# Fitting antibody loops to a nonpolar patch on a sterol carrier protein

The target is a bacterial sterol carrier family protein, and the site is a largely helical patch of methionine, phenylalanine and small aliphatic side chains, mixed with a few polar groups. Burying such a surface is favorable, but nonpolar contacts have little directionality and methionines readily change shape. The chemical problem is to hold this pliable surface in one definite way.

Target sequence: MNEVIKTAIHALEEKLPNGFDGSVKFEIENEGSVIVNETGCSESSDEADCTLTADKETFQDIMSGDLNSTAAFMQGKLKVDGDMGMAMRLASILA

Starting antibody Fv: VH: QVQLQESGPGLVKPSETLSLTCAVSGYSISSGIAGGWIRQPPGKGLEWIGSILFNGYTNYNPSLKSRVTISVDTSKNQFSLKLSSVTAADTAVYYCAGLFKESGGPINWGQGTLVTVSS VL: QSVLTQPPSVSAAPGQKVTISCSGSSSNIGAGLVSWYQQLPGTAPKLLIYDDSNRPSGIPDRFSGSKSGTSATLGITGLQTGDEADYYCGTLLLLFIIVFGGGTKLEIK

Structures and outcomes alike are computed, so a prediction rather than an assay decides each comparison. HC and LC mark the binder's heavy and light chain residues, numbered sequentially along each chain rather than by an antibody scheme. Each variant is made from, and compared with, the best design so far, called the template.

## HC L99Y

HC Leu99, in CDR-H3, starts against target Phe73 and Met74. With tyrosine here, the variant comes out ahead in the prediction and becomes the template. The ring keeps only the Met74 contact. Aromatic rings pair well with methionine sulfur, which may outweigh the lost contact.

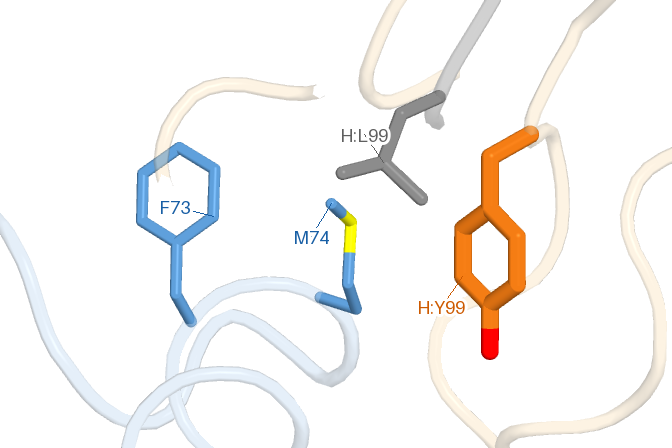
HC L99Y, with the old side chain gray, the new one orange, and target Phe73 and Met74 blue. The close-ups each come from a single predicted structure, whose polar contacts are dashed; the text follows the consensus of the predictions, so the two can differ.

## HC K101L and LC L95P

HC Lys101 only grazes target Met74, while LC Leu95, in CDR-L3, rests on target Phe73, Val80 and Met84. Predicted binding is reduced, and the template stays. HC Leu101 remains peripheral, but the proline shifts to target Met88, which LC Leu93 and Leu94 lose. Although HC Leu53 gains target Met84, the disturbed CDR-L3 packing may cost more.

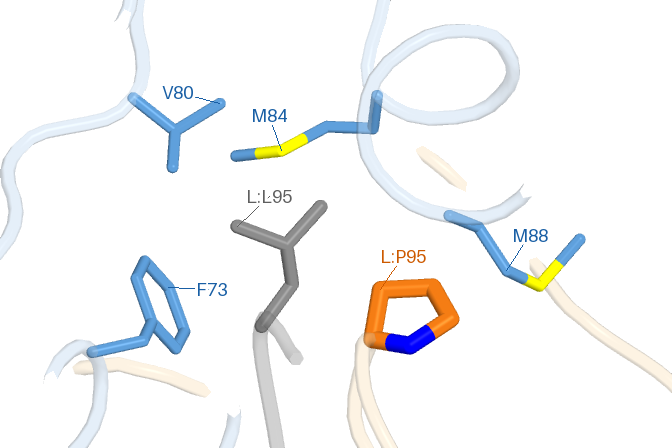
LC L95P beside target Phe73, Val80, Met84 and Met88.

## LC S26Y

LC Ser26, in CDR-L1, just brushes target Ser92. Predicted binding is essentially unchanged, and the swap is not kept. Tyrosine makes the same glancing contact, apparently too far out to bury much surface.

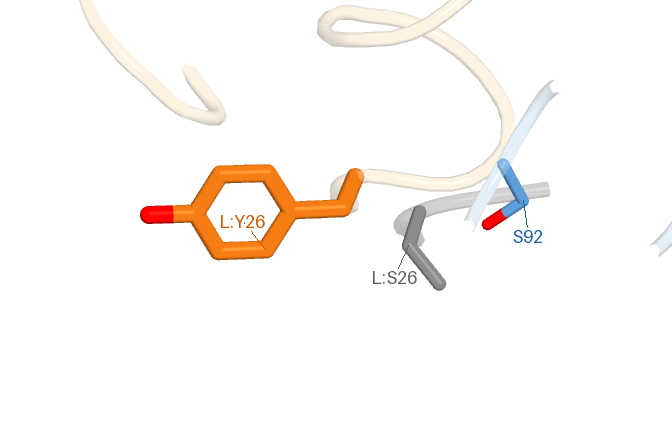
LC S26Y near target Ser92.

## HC L53V and LC L95E

HC Leu53, in CDR-H2, touches target Phe73, and LC Leu95 covers target Phe73, Val80 and Met84. The modelled interaction gets much weaker. The shorter valine hardly reaches Phe73, and LC Leu94 loses target Met88. Glutamate keeps the old nonpolar neighbors, probably paying to shed water without a countercharge. Either swap could contribute.

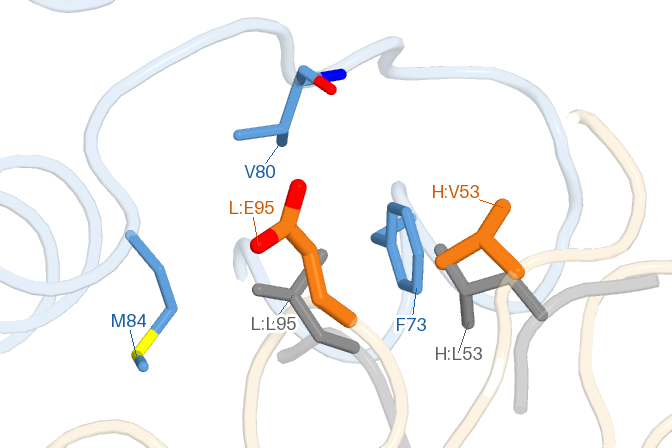
LC L95E and HC L53V with target Phe73, Val80 and Met84.

## HC Y99H and HC K101V

HC Tyr99 lies against target Met74, which HC Lys101 only skims. This variant is predicted to bind better, and both swaps enter the template. Histidine keeps the packing and adds a hydrogen bond to the Met74 backbone, while valine stays marginal. That directional bond is a plausible reason, though removing the lysine's charge may also matter.

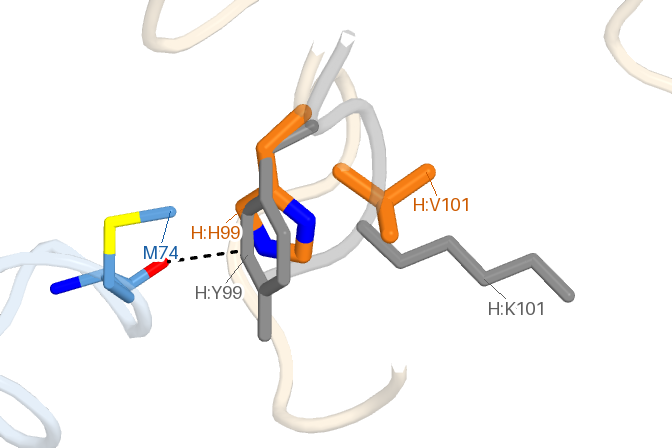
HC Y99H and HC K101V around target Met74.

## HC H99Y and LC L95P

HC His99 holds target Met74 by packing and a hydrogen bond; LC Leu95 now touches target Phe73, Val80, Met84 and Met88. The pair comes out behind in the prediction. Tyrosine packs without the bond, and proline retains only Met84. HC Ile33 also loses target Phe73 and LC Leu93 loses target Met88. A new backbone bond from HC Glu102 to target Gln75 seems too little compensation.

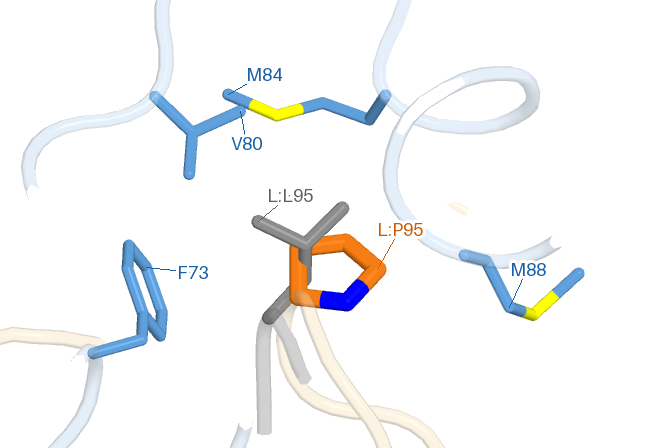
LC L95P among target Phe73, Val80, Met84 and Met88.

## HC V101Y and LC L33D

HC Val101 sits at the fringe of target Met74, and LC Leu33, in CDR-L1, covers target Asn68, Thr70 and Ala71. Predicted binding is greatly reduced. The variant cannot be placed reliably, so its contacts are unknown. Charge in place of a packed leucine is a reasonable suspect, but the bulky tyrosine cannot be excluded.

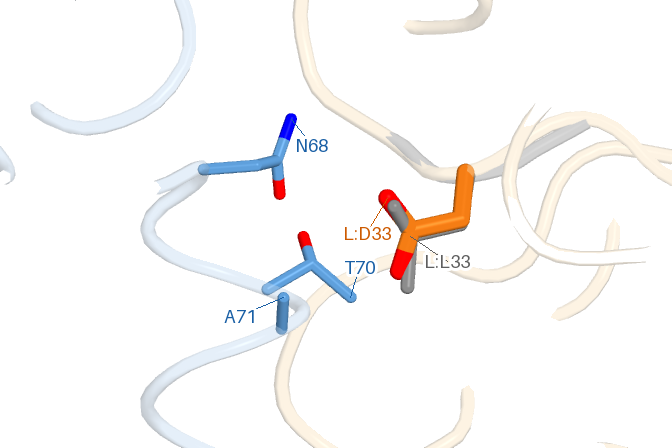
LC L33D, laid onto the template's pose, with target Asn68, Thr70 and Ala71.

## LC L95P and LC I98L

LC Leu95 contacts target Phe73, Val80, Met84 and Met88, whereas LC Ile98 has no consistent target contact. The modelled interaction gets much stronger, and both swaps are carried forward.

Proline keeps Phe73, Val80 and Met84, and LC Leu98 stays off the target. CDR-H2 gains ground: HC Leu53 reaches target Val80 and Met84, and HC Asn55 hydrogen-bonds to the Val80 backbone. Meanwhile LC Ala31 loses its bond to target Thr70, and LC Leu94 loses target Met88. A compact, rigid proline may shape CDR-L3 and leave room for the heavy chain. Yet the same swap fell behind with other partners, so any benefit seems to depend on context, perhaps on LC Leu98.

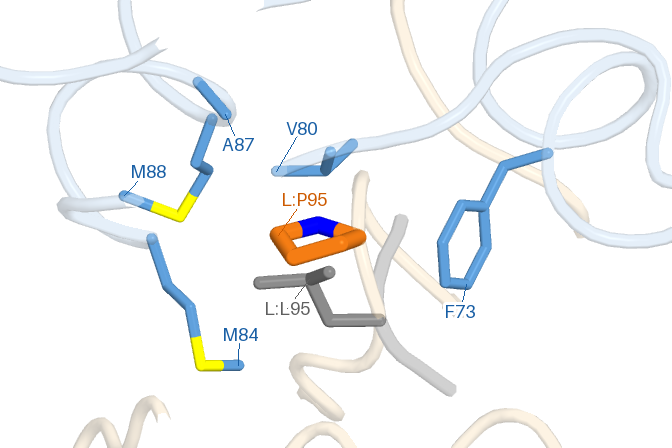
LC L95P with target Phe73, Val80, Met84, Ala87 and Met88.

## LC P95F

LC Pro95 sits on target Phe73, Val80 and Met84. With phenylalanine, the variant is predicted to bind far worse. The ring adds target Ala87 and Met88, and LC Ala31 regains its bond to target Thr70, but the newly formed HC Leu53 and Asn55 contacts disappear. This single swap suggests that a larger residue can gain surface for itself while displacing more useful neighbors.

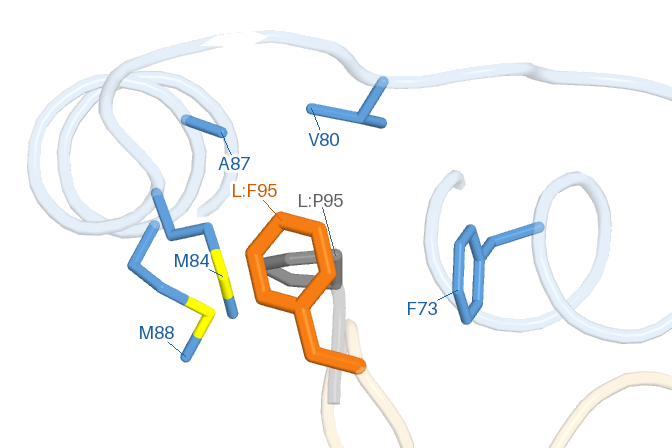
LC P95F beside target Phe73, Val80, Met84, Ala87 and Met88.

## LC G32N and LC F96L

LC Gly32 lightly touches target Asn68 and Thr70, and LC Phe96 leans on target Met74. The variant falls far behind in the prediction, with no dependable placement from which to read contacts. Asparagine might crowd a space suited to glycine, or leucine might be a poor substitute for the ring.

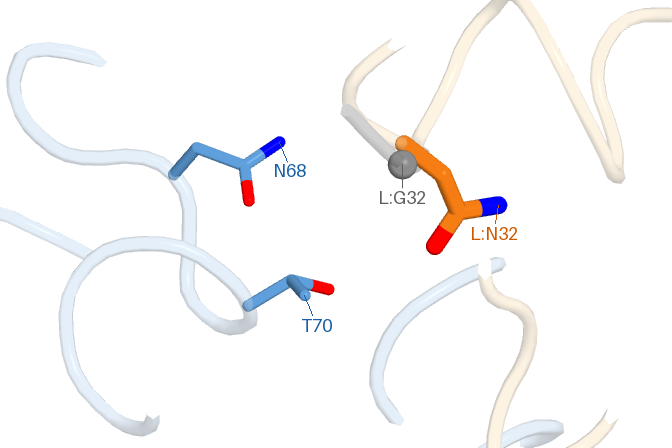
LC G32N, superimposed on the template's pose, with target Asn68 and Thr70.

## HC G104Y and LC P95F

HC Gly104, in CDR-H3, shares a backbone-to-backbone hydrogen bond with target Met74; LC Pro95 meets target Phe73, Val80 and Met84. Predicted binding drops sharply. Tyrosine trades the bond for packing against target Ala71 and Gln75, and phenylalanine leaves Phe73 and Met84 for target Asp81, Gly82 and Ala87. HC Leu53 loses Met84, while HC Asn55 abandons Val80 and replaces HC Tyr57 as Asp81's bonding partner. Added bulk probably unsettles the fit.

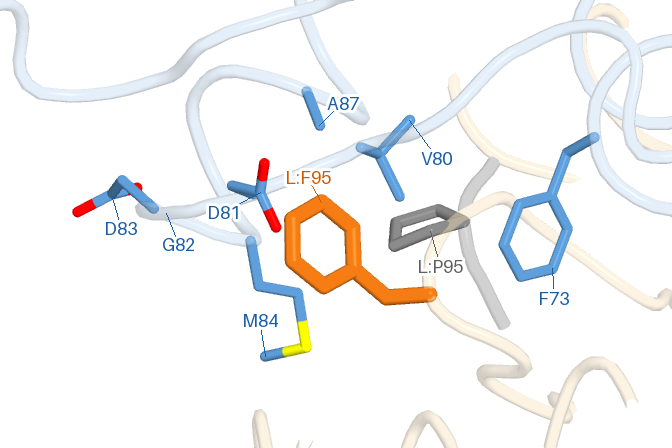
LC P95F with target Phe73, Val80 through Met84, and Ala87.

## LC A31I and LC L93V

LC Ala31 bonds through its backbone to target Asn68 and touches target Ser92, while LC Leu93 contacts target Met88. The modelled interaction gets weaker. Isoleucine adds target Ala91 and a backbone bond to target Thr70, and valine keeps Met88. However, HC Leu53 and Asn55 lose target Val80, and HC Gly104 loses its bond to target Met74. The light chain's gains may come at the heavy chain's expense.

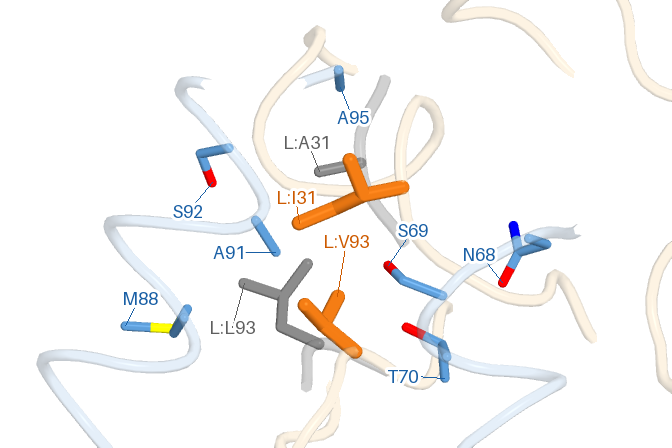
LC A31I and LC L93V with target residues including Asn68, Thr70, Met88, Ala91 and Ser92.

## LC S26Y and LC L94P

LC Ser26 is marginal to target Ser92. LC Leu94 nestles among target Ser69, Thr70, Phe73, Leu78, Val80, Ala87 and Ala91, with a backbone bond to Thr70. This variant is predicted to bind much worse. Tyrosine remains peripheral; proline keeps only Thr70 and Phe73 and loses the bond, and HC Ile33 and Leu53 lose packing too. Since LC S26Y was neutral on an earlier template, the likelier cause is proline, which lacks both leucine's reach and a backbone NH.

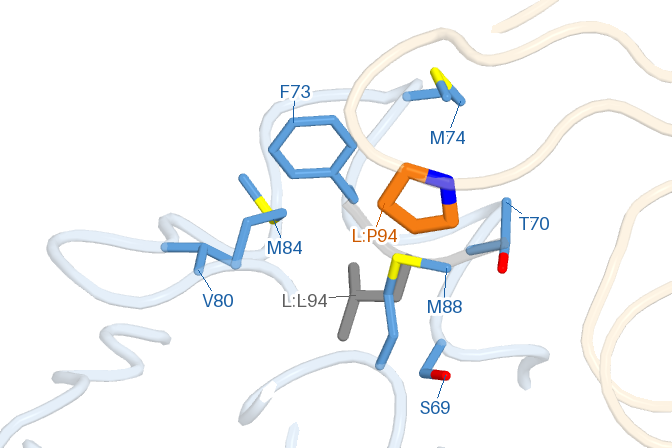
LC L94P with target residues including Ser69, Thr70, Phe73 and Val80.

## HC Y57N and HC P106K

HC Tyr57, in CDR-H2, lies across target Asp81, Gly82 and Met84 and hydrogen-bonds to Asp81. HC Pro106 makes no lasting target contact. The pair comes out far behind in the prediction. Asparagine bonds to the Gly82 backbone but leaves Asp81 to HC Asn55. Lysine stays off the target, yet HC Glu102 loses target Gly76 and HC Gly104 its bond to target Met74. Both the missing ring and a reshaped CDR-H3 could be responsible.

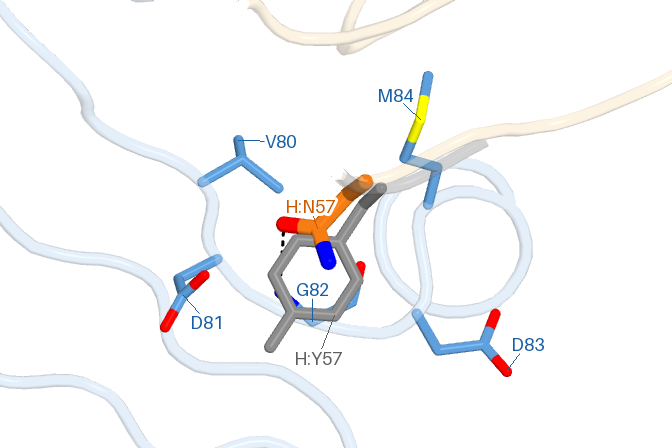
HC Y57N beside target Val80 through Met84.

## LC A31F and LC L94F

LC Ala31 meets target Asn68 and Ser92, and LC Leu94 fills the hollow by target Phe73 and Leu78. Predicted binding is greatly reduced. LC Phe31 keeps the Asn68 bond and moves onto target Ala91 and Ala95. LC Phe94 exchanges target Ser69, Leu78 and Ala91 for Met84 and Met88. CDR-H2 loses its hydrogen bonds to target Val80 and Asp81, suggesting that the larger rings shift the whole binder.

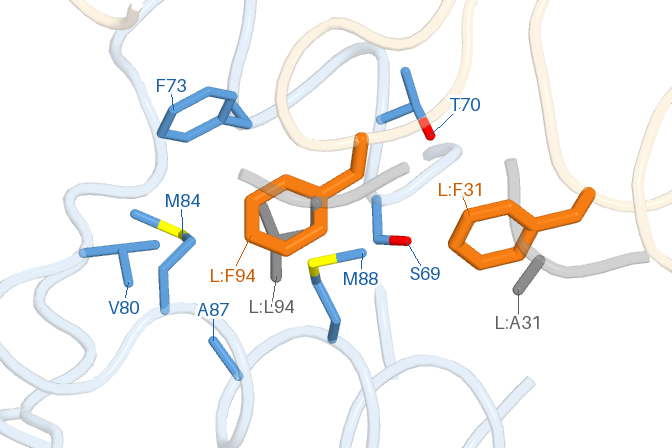
LC L94F and LC A31F with target residues including Thr70, Phe73, Met84 and Met88.

## HC N59H and LC L94I

HC Asn59, in CDR-H2, touches target Met84, while LC Leu94 spans the hollow from target Ser69 to Ala91. The prediction is about level, so the template stands. Histidine keeps Met84. Isoleucine preserves the backbone bond and most packing, giving up target Ala87 and Ala91 as LC Pro95 picks up Ala87. Its similar volume probably explains the tolerance.

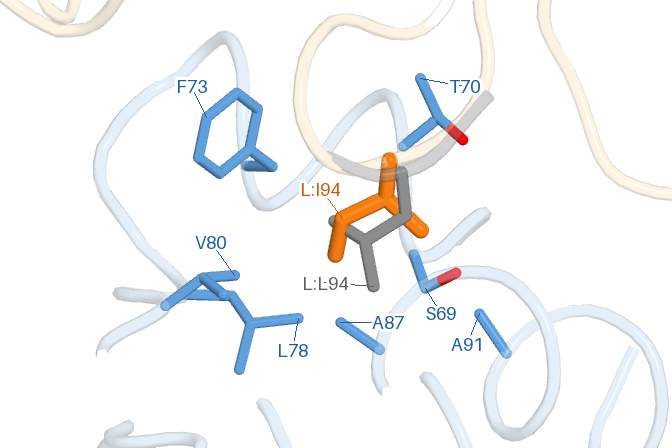
LC L94I among target Ser69, Thr70, Phe73, Leu78, Val80, Ala87 and Ala91.

## LC G32Q and LC F96Y

LC Gly32 skirts target Asn68 and Thr70, and LC Phe96 presses against target Met74. The modelled interaction becomes far weaker, and no trustworthy arrangement emerges to explain why. Both variants that replace this glycine fare similarly, but both also alter LC Phe96, so the two positions cannot be separated.

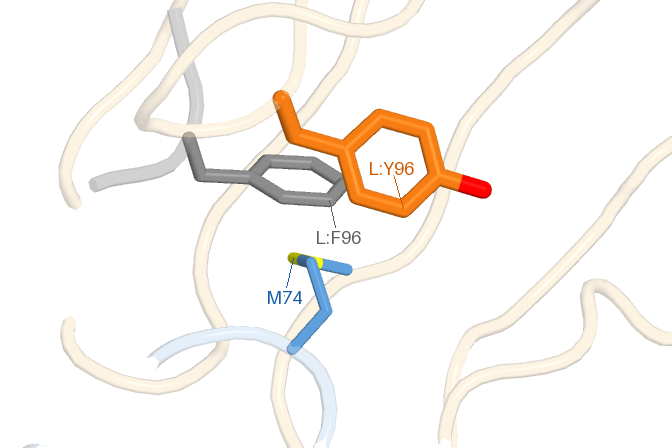
LC F96Y with target Met74.

## LC L94F and LC P95L

LC Leu94 occupies its hollow and shares target Phe73 and Val80 with LC Pro95, which also touches target Met84. The variant is predicted to bind much worse. Phenylalanine gains target Met88 but loses Val80, and the new leucine also reaches Met88. HC Leu53 loses Val80 and HC Tyr57 releases target Asp81, again consistent with a bulkier CDR-L3 holding CDR-H2 away.

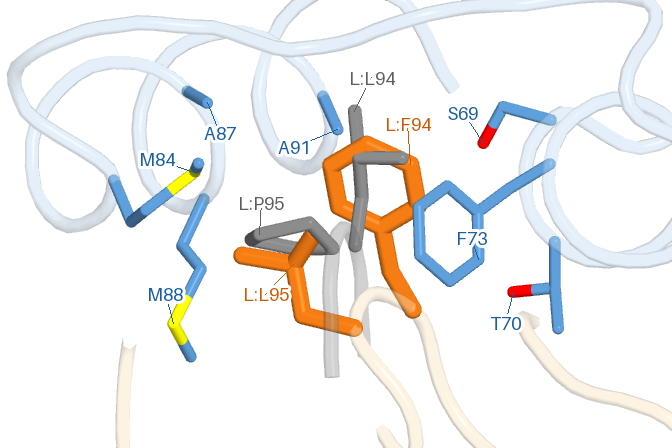
LC L94F and LC P95L with target residues including Phe73, Met84, Ala87 and Met88.

## The resulting design

The best design overall is the variant that introduces LC L95P with LC I98L, and it also carries HC L99H and HC K101V relative to the start. It is predicted to bind far better than the starting Fv, with a confidently modelled interface.

Final sequence: VH: QVQLQESGPGLVKPSETLSLTCAVSGYSISSGIAGGWIRQPPGKGLEWIGSILFNGYTNYNPSLKSRVTISVDTSKNQFSLKLSSVTAADTAVYYCAGHFVESGGPINWGQGTLVTVSS VL: QSVLTQPPSVSAAPGQKVTISCSGSSSNIGAGLVSWYQQLPGTAPKLLIYDDSNRPSGIPDRFSGSKSGTSATLGITGLQTGDEADYYCGTLLLPFILVFGGGTKLEIK

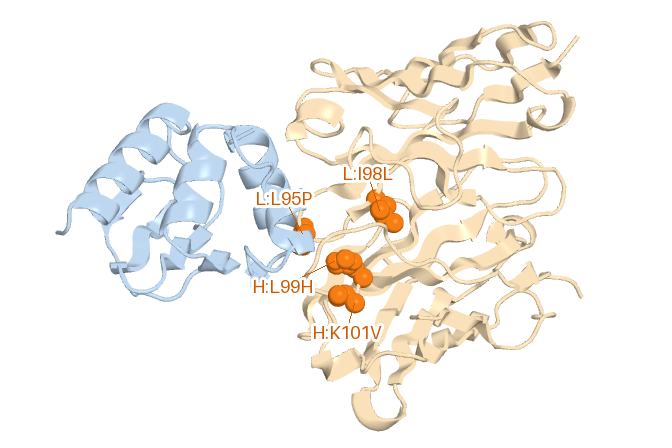
The final complex, with the target pale blue, the binder pale orange, and side chains that differ from the start as orange spheres.

## What this target wants from a binder

The predictions favor a compact nonpolar CDR-L3 against target Phe73, Val80 and Met84. That means leucine or a similar aliphatic residue at LC 94, and proline at LC 95 in the company of LC Leu98. Around target Met74, they favor histidine at HC 99, which both packs and hydrogen-bonds, alongside HC Gly104 and LC Phe96. CDR-H2 completes the modelled grip through aliphatic HC Leu53 and the hydrogen bonds of HC Asn55 and Tyr57 to target Val80 and Asp81.

The predictions disfavor phenylalanine at LC 95. Paired swaps also argue, less decisively, against acidic residues at LC 33 or 95, proline or phenylalanine at LC 94, and replacing LC Gly32. Above all, they disfavor extra light chain bulk that gains local contacts while costing the heavy chain its packing and hydrogen bonds.